Designing a nanobody against E. coli single-stranded DNA-binding protein

The target is the SSB domain of Escherichia coli single-stranded DNA-binding protein, which coats exposed DNA during replication. The site spans a helix, neighbouring strands and a loop near the domain's end.

Target sequence: VNKVILVGNLGQDPEVRYMPNGGAVANITLATSESWRDKATGEMKEQTEWHRVVLFGKLAEVASEYLRKGSQVYIEGQLRTRKWTDQSGQDRYTTEVVVNVGGTMQ

The binder is a 123-residue nanobody, starting from: EVQLVESGGGVVQPGGSLRLSCAASGFTFSLAELYWYRQAAGIERELIASIDLDGDAAYVDSVKGRFTISRDNSENTMYLQMNSLRAEDTGLYYCAADALRRDSGIFRIARYWGQGTLVTVSS

Residues are numbered sequentially along each chain, without an antibody numbering scheme. Every structure and outcome here is a computed prediction, untested by experiment. Each mutant is built on and compared with the best design so far, called the reference.

Does Ser50Arg/Arg108Val damage the interface? No, it likely benefits binding, and this mutant becomes the reference. In CDR2, Arg50 rests against target Met105, which serine only grazed. In CDR3, Val108 keeps arginine's contact with target Tyr74, and valine may suit this strand-like stretch. Either substitution could be responsible.

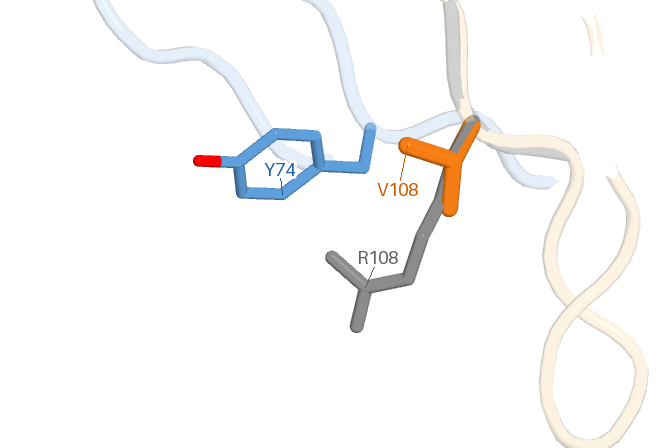
Arg108Val beside target Tyr74, with the old side chain gray, the new one orange and target residues blue. The close-ups each come from a single predicted structure, whose polar contacts are dashed; only those that persist from model to model count as bonds in the text.

Would Glu33Tyr/Asp52Glu/Phe107Leu make the complex more or less stable? Less stable, the prediction says, so the reference stays. Glu52 loses aspartate's contact with target Lys58. Leu107 still meets target Tyr66 and Leu67 but gives up Ser71 and Val73, while Tyr33, like the glutamate before it, only brushes the target.

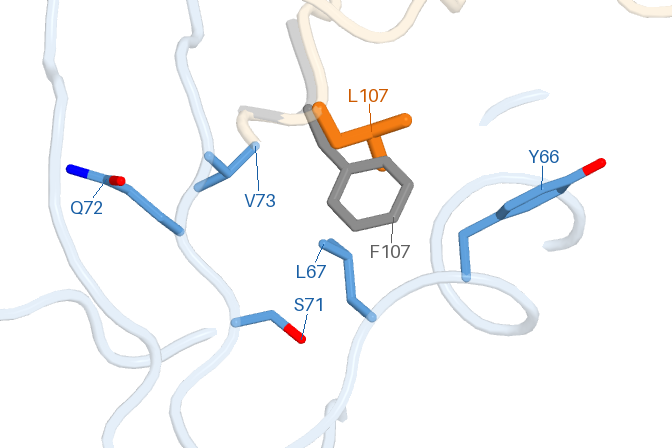
Phe107Leu with target Tyr66, Leu67, Ser71, Gln72 and Val73.

Does Asp98His/Ile109Arg bring a gain in affinity? No, predicted affinity falls sharply, and the pair is dropped. In the reference, Asp98 hydrogen-bonds to target Asn100, and Ile109 nestles among target Leu55, Leu59 and Ile75. Burying a charge among those hydrophobic residues could be costly, but the mutant cannot be placed reliably.

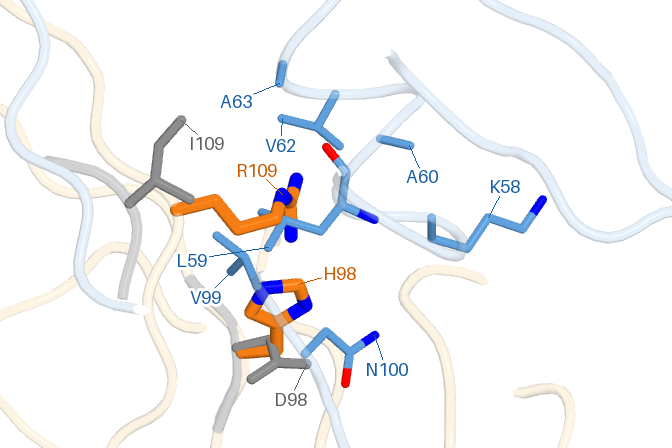
Ile109Arg and Asp98His laid onto the reference pose, near target Leu59, Val99 and Asn100.

Does Asp98His alone give the target a stronger partner? No, an equivalent one is predicted, and the reference keeps aspartate. His98 preserves the hydrogen bond to target Asn100 and adds contact with Leu59 and Val99. This tolerance points to Ile109Arg as the main problem in the previous mutant.

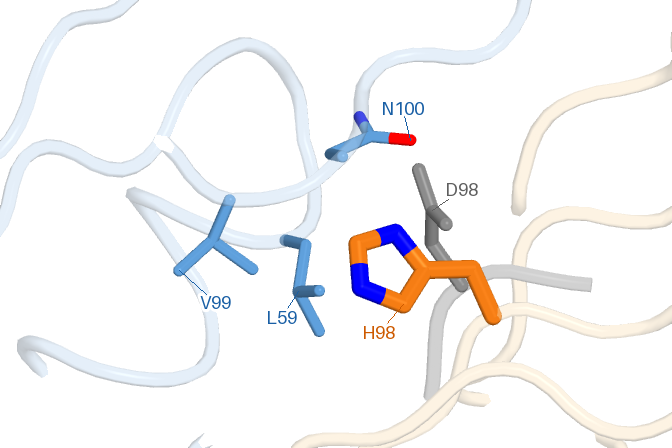
Asp98His with target Leu59, Val99 and Asn100.

Does Ala110Lys harm the interface? No, binding likely holds about level, and the reference is unchanged. Alanine already touches target Glu76, and lysine adds a salt bridge to it. The attraction may only just repay the cost of pulling both charges out of water.

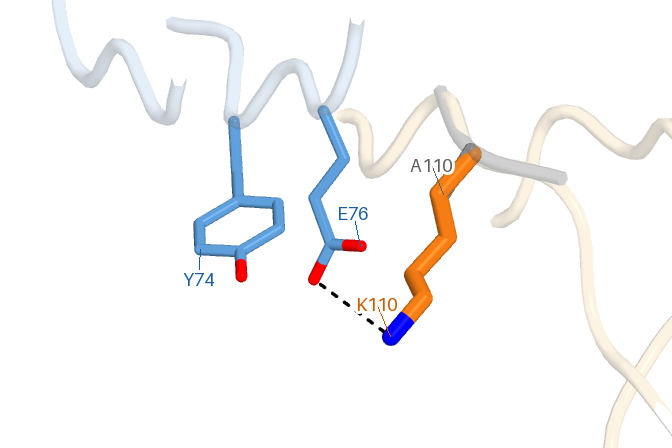
Ala110Lys with target Tyr74 and Glu76.

With Ile106Asn in the binder, is the complex more or less stable? It is modelled as less stable, so isoleucine stays. Ile106 lies across target Gln72, Val73 and Tyr74, a strand surface that a polar amide probably covers less well. Where the asparagine would sit is uncertain.

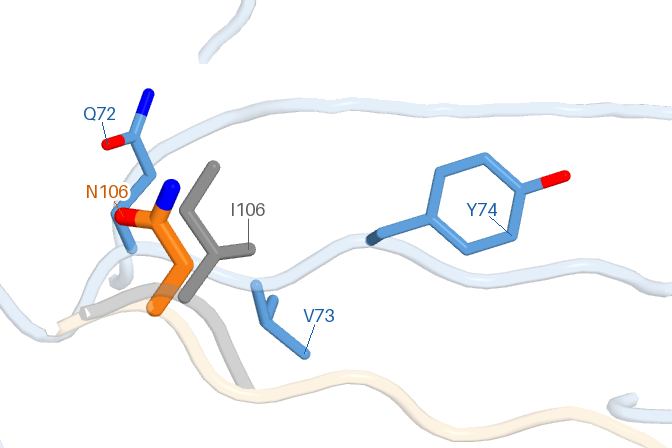
Ile106Asn with target Gln72, Val73 and Tyr74.

Does Asp98Leu/Ile109Asn/Arg111Ile raise affinity? No, it reduces predicted affinity and is set aside. Asn109 keeps the backbone hydrogen bonds to target Tyr74 and Glu76 but loses isoleucine's hydrophobic contacts. Leu98 meets target Leu59 and Val99, and Ile111 meets Val101, both giving up hydrogen bonds to target Asn100. The lost packing at binder position 109 is a plausible cause, though it is not isolated.

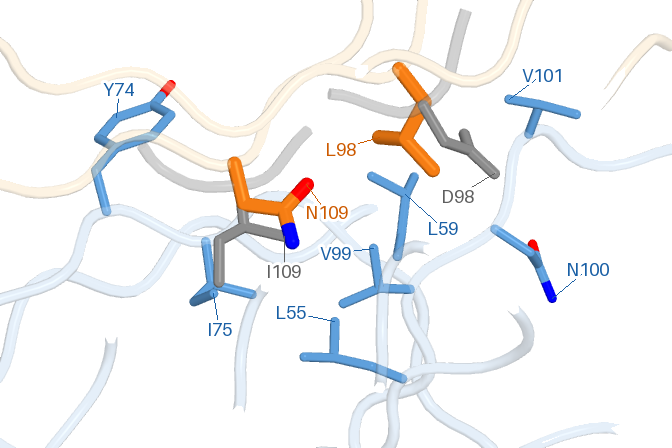
Ile109Asn and Asp98Leu with target Leu55, Leu59, Ile75, Val99 and Asn100.

Is Leu100Ser/Ile106Val/Val108Tyr a stronger partner than the reference? No, it is predicted to be far weaker and is discarded. It shrinks the side chains that touch target Ala63 and the Gln72 to Tyr74 stretch, and enlarges the one beside Tyr74. With no dependable structure for the mutant, these effects cannot be separated.

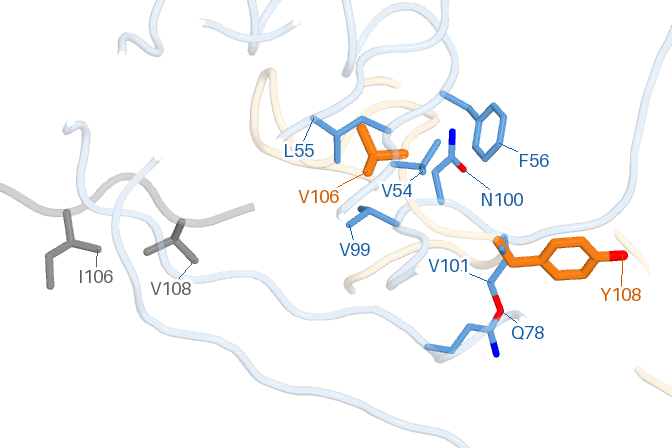
Val108Tyr and Ile106Val laid onto the reference pose, with target Leu55, Phe56, Gln78 and Val99.

Does Ile106Asp/Ile109Tyr/Arg111Gln damage the interface? Yes, binding likely suffers greatly, and the reference stands. Two packed isoleucines give way to a charge and a bulky ring, and the arginine that bonds to target Asn100 is replaced. Disrupted hydrophobic packing would fit the earlier mutants, but the new contacts cannot be trusted.

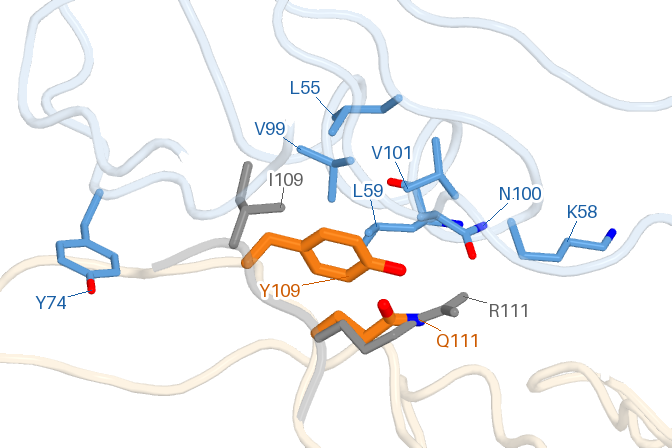
Ile109Tyr and Arg111Gln laid onto the reference pose, near target Leu55, Leu59, Tyr74 and Asn100.

Would Asp98Leu/Phe107Tyr/Ala110Lys leave the complex more or less stable? Far more stable, by prediction, and all three enter the reference. Leu98 trades the hydrogen bond to target Asn100 for hydrophobic contact with Leu59 and Val99, and Lys110 forms a salt bridge with target Glu76. Tyr107 stays against target Tyr66 and Leu67 and keeps its backbone bonds, though it leaves Ser71 and Val73. Lys110 was neutral alone and Leu98 appeared in a losing mutant, so the source of this large gain is unclear.

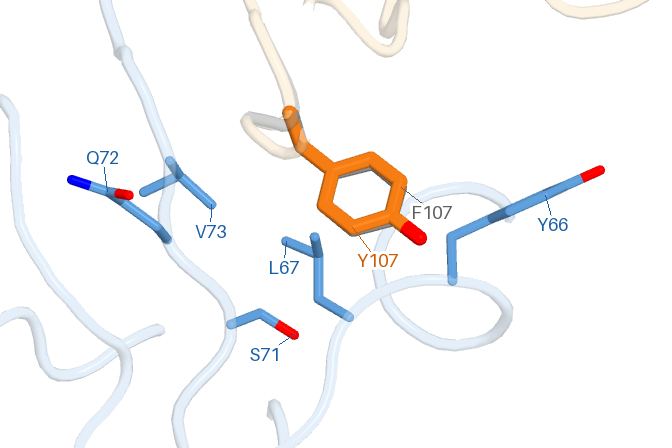
Phe107Tyr with target Tyr66, Leu67, Ser71, Gln72 and Val73.

Is Glu33Tyr a gain-of-affinity substitution? Yes, predicted affinity improves, and it is carried forward. In CDR1, glutamate hardly reached the target, whereas tyrosine hydrogen-bonds to the backbone of target Lys58 and lies against Lys58, Leu59 and Val101. Binder Tyr35 and Tyr37 also gain bonds to the target loop's backbone. The same substitution made little contact in an earlier losing mutant, so its value may depend on neighbours such as binder Leu98.

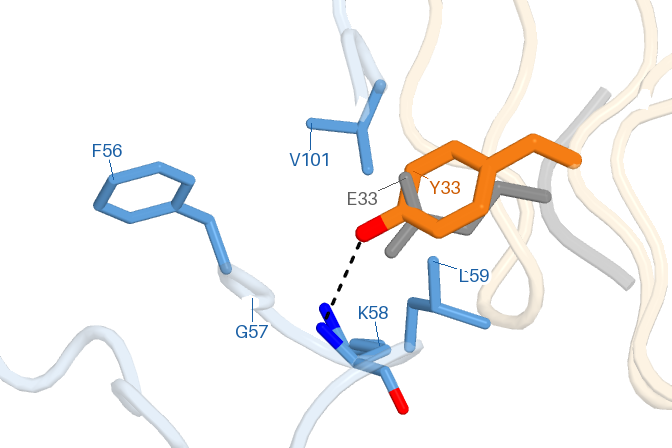
Glu33Tyr with target Lys58, Leu59 and Val101.

Does Ile109Phe give the target a stronger partner? No, a weaker one is expected, so isoleucine remains. The ring keeps target Leu59 and Ile75 and reaches Ala63 and Leu67, but leaves Val99. Binder Asp52 and Lys110 lose their salt bridges, suggesting that the extra bulk shifts the fit.

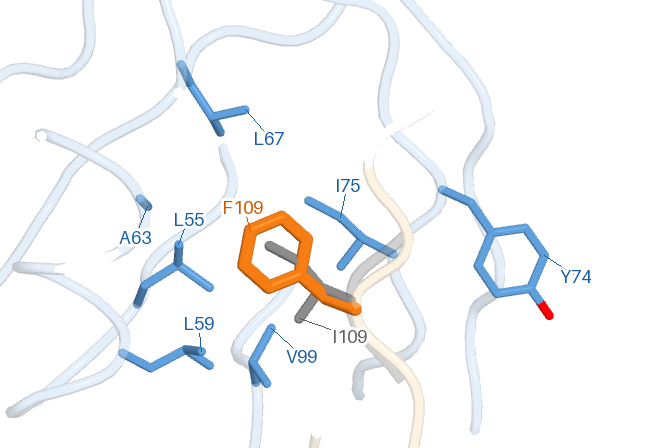
Ile109Phe with target Leu59, Ala63, Leu67, Ile75 and Val99.

Does Tyr33Val hurt the interface? Yes, binding likely suffers badly, and tyrosine is kept. Valine only skims target Leu59, losing the ring's packing and the bond to Lys58, while binder Tyr35 and Tyr37 let go of target Gly103. A small hydrophobic side chain apparently lacks the reach needed here.

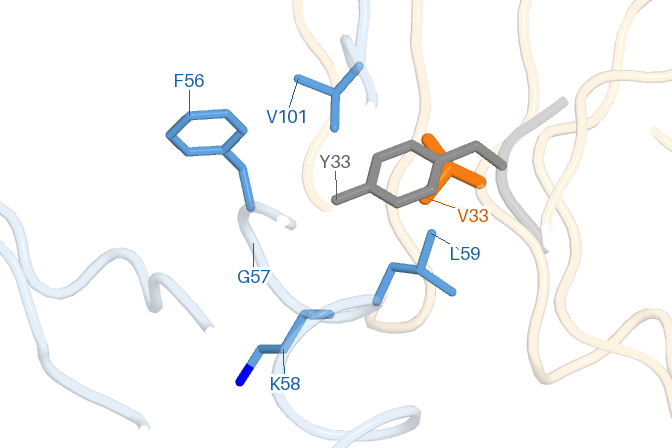
Tyr33Val with target Lys58, Leu59 and Val101.

Is the complex more or less stable with Tyr33Val/Lys110Arg/Arg111Lys? It is computed to be much less stable, and none is kept. Arg110 preserves the salt bridge to target Glu76, and Lys111 still bonds to target Asn100, but Val33 retains only target Leu59. Given its effect alone, losing Tyr33 probably explains much of the drop.

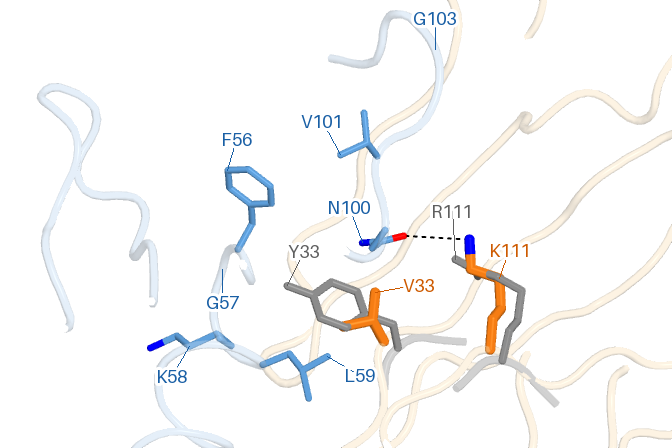
Tyr33Val and Arg111Lys with target Lys58, Leu59, Asn100 and Val101.

Does Leu98Ile/Arg111Asp improve affinity? No, predicted affinity drops steeply, and the reference holds. Ile98 keeps leucine's partners. Asp111 loses the bond to the backbone of target Asn100 and, although it pairs with target Lys3, sits near the negative Glu76. Repulsion is a reasonable suspect, but isoleucine's different branching may contribute.

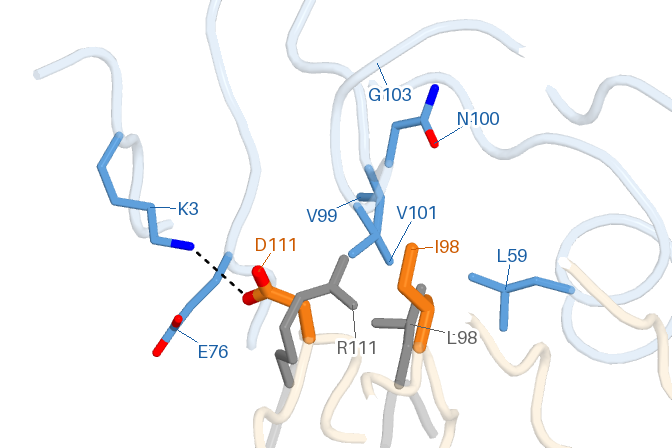
Leu98Ile and Arg111Asp with target Lys3, Leu59, Glu76, Val99 and Asn100.

Does Tyr33Asn/Ile106Thr make a stronger partner? No, a far weaker one in the prediction, so it is dropped. Thr106 keeps isoleucine's contacts with target Gln72 and Val73 and adds a hydrogen bond to Gln72. Asn33 makes no lasting contact, which again suggests that the missing ring matters.

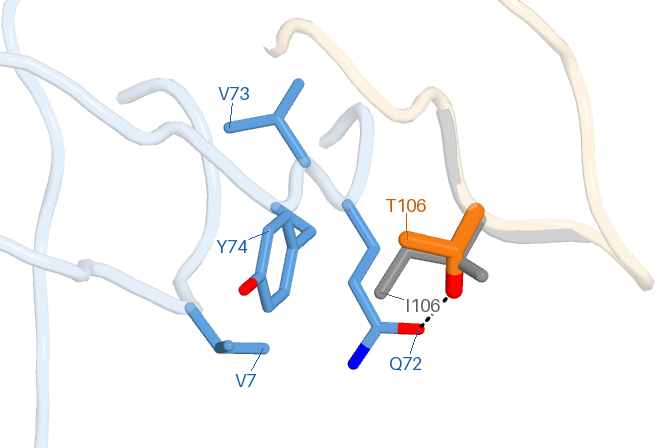
Ile106Thr with target Val7, Gln72, Val73 and Tyr74.

Does Tyr35Lys/Tyr107Phe damage the interface? Yes, binding likely suffers severely, and both tyrosines stay. In the reference, Tyr35 holds the target loop at Val101 and Gly103, and Tyr107 leans on target Tyr66 and Leu67. Phe107 served in earlier references, so Lys35 is the likelier cause, though the mutant's placement is too uncertain to confirm it.

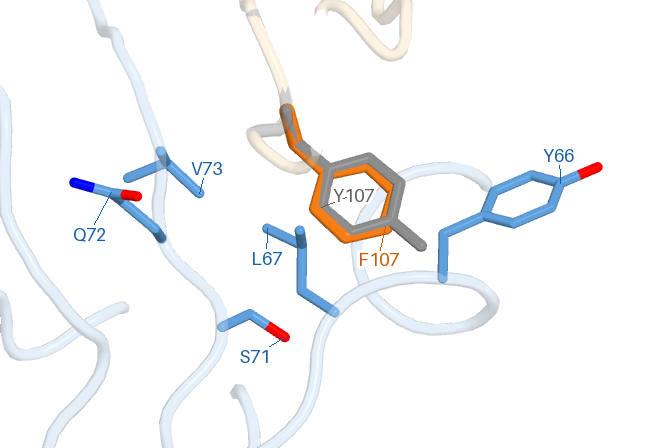
Tyr107Phe with target Tyr66, Leu67, Ser71, Gln72 and Val73.

Would Arg50Lys/Arg111Asn make the complex more or less stable? Less stable, as modelled, so both arginines remain. Lys50 still touches target Gly102 but no longer bonds to its backbone, and Asn111 loses the bond to target Asn100. Arginine's long reach may suit the loop backbone better.

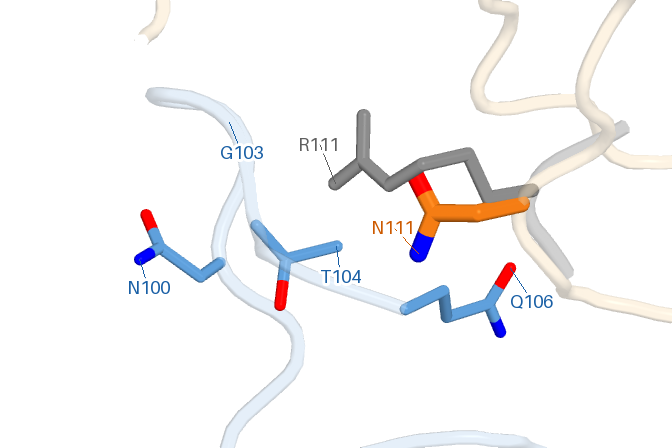
Arg111Asn with target Asn100, Gly103, Thr104 and Gln106.

The best design overall carries Glu33Tyr/Ser50Arg/Asp98Leu/Phe107Tyr/Arg108Val/Ala110Lys. It is predicted to bind far better than the start, with a confidently modelled interface.

Final sequence: EVQLVESGGGVVQPGGSLRLSCAASGFTFSLAYLYWYRQAAGIERELIARIDLDGDAAYVDSVKGRFTISRDNSENTMYLQMNSLRAEDTGLYYCAALALRRDSGIYVIKRYWGQGTLVTVSS

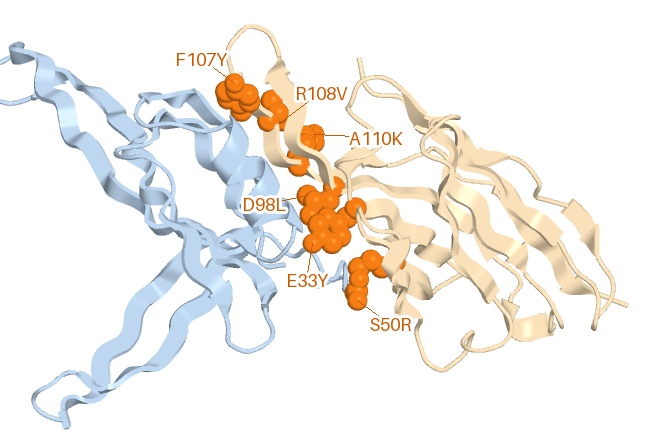
The final complex, with the target pale blue, the binder pale orange and side chains that differ from the start as orange spheres.

Against this target, the predictions favor a CDR3 that pairs backbone to backbone with the target strand from Gln72 to Glu76, through binder positions 107 and 109. Closely fitting hydrophobic side chains surround that pairing: Ile106 on the strand, an aromatic ring at 107 against the helix, and Leu98 and Ile109 against target Leu59 and Val99. Single substitutions most clearly support the binder's Ile106, Ile109 and Tyr33, whose ring spans target Lys58, Leu59 and Val101.

With less direct evidence, the predictions also favor binder Tyr35, Tyr37, Arg50 and Arg111 bonding to the backbone of the target loop, and aspartates at 52 and 54 facing target Lys58. They argue against small side chains at binder position 33, polar or bulkier ones at 109, asparagine at 106, and a negative charge at 111 near target Glu76. An added salt bridge or contact does not by itself ensure better predicted binding.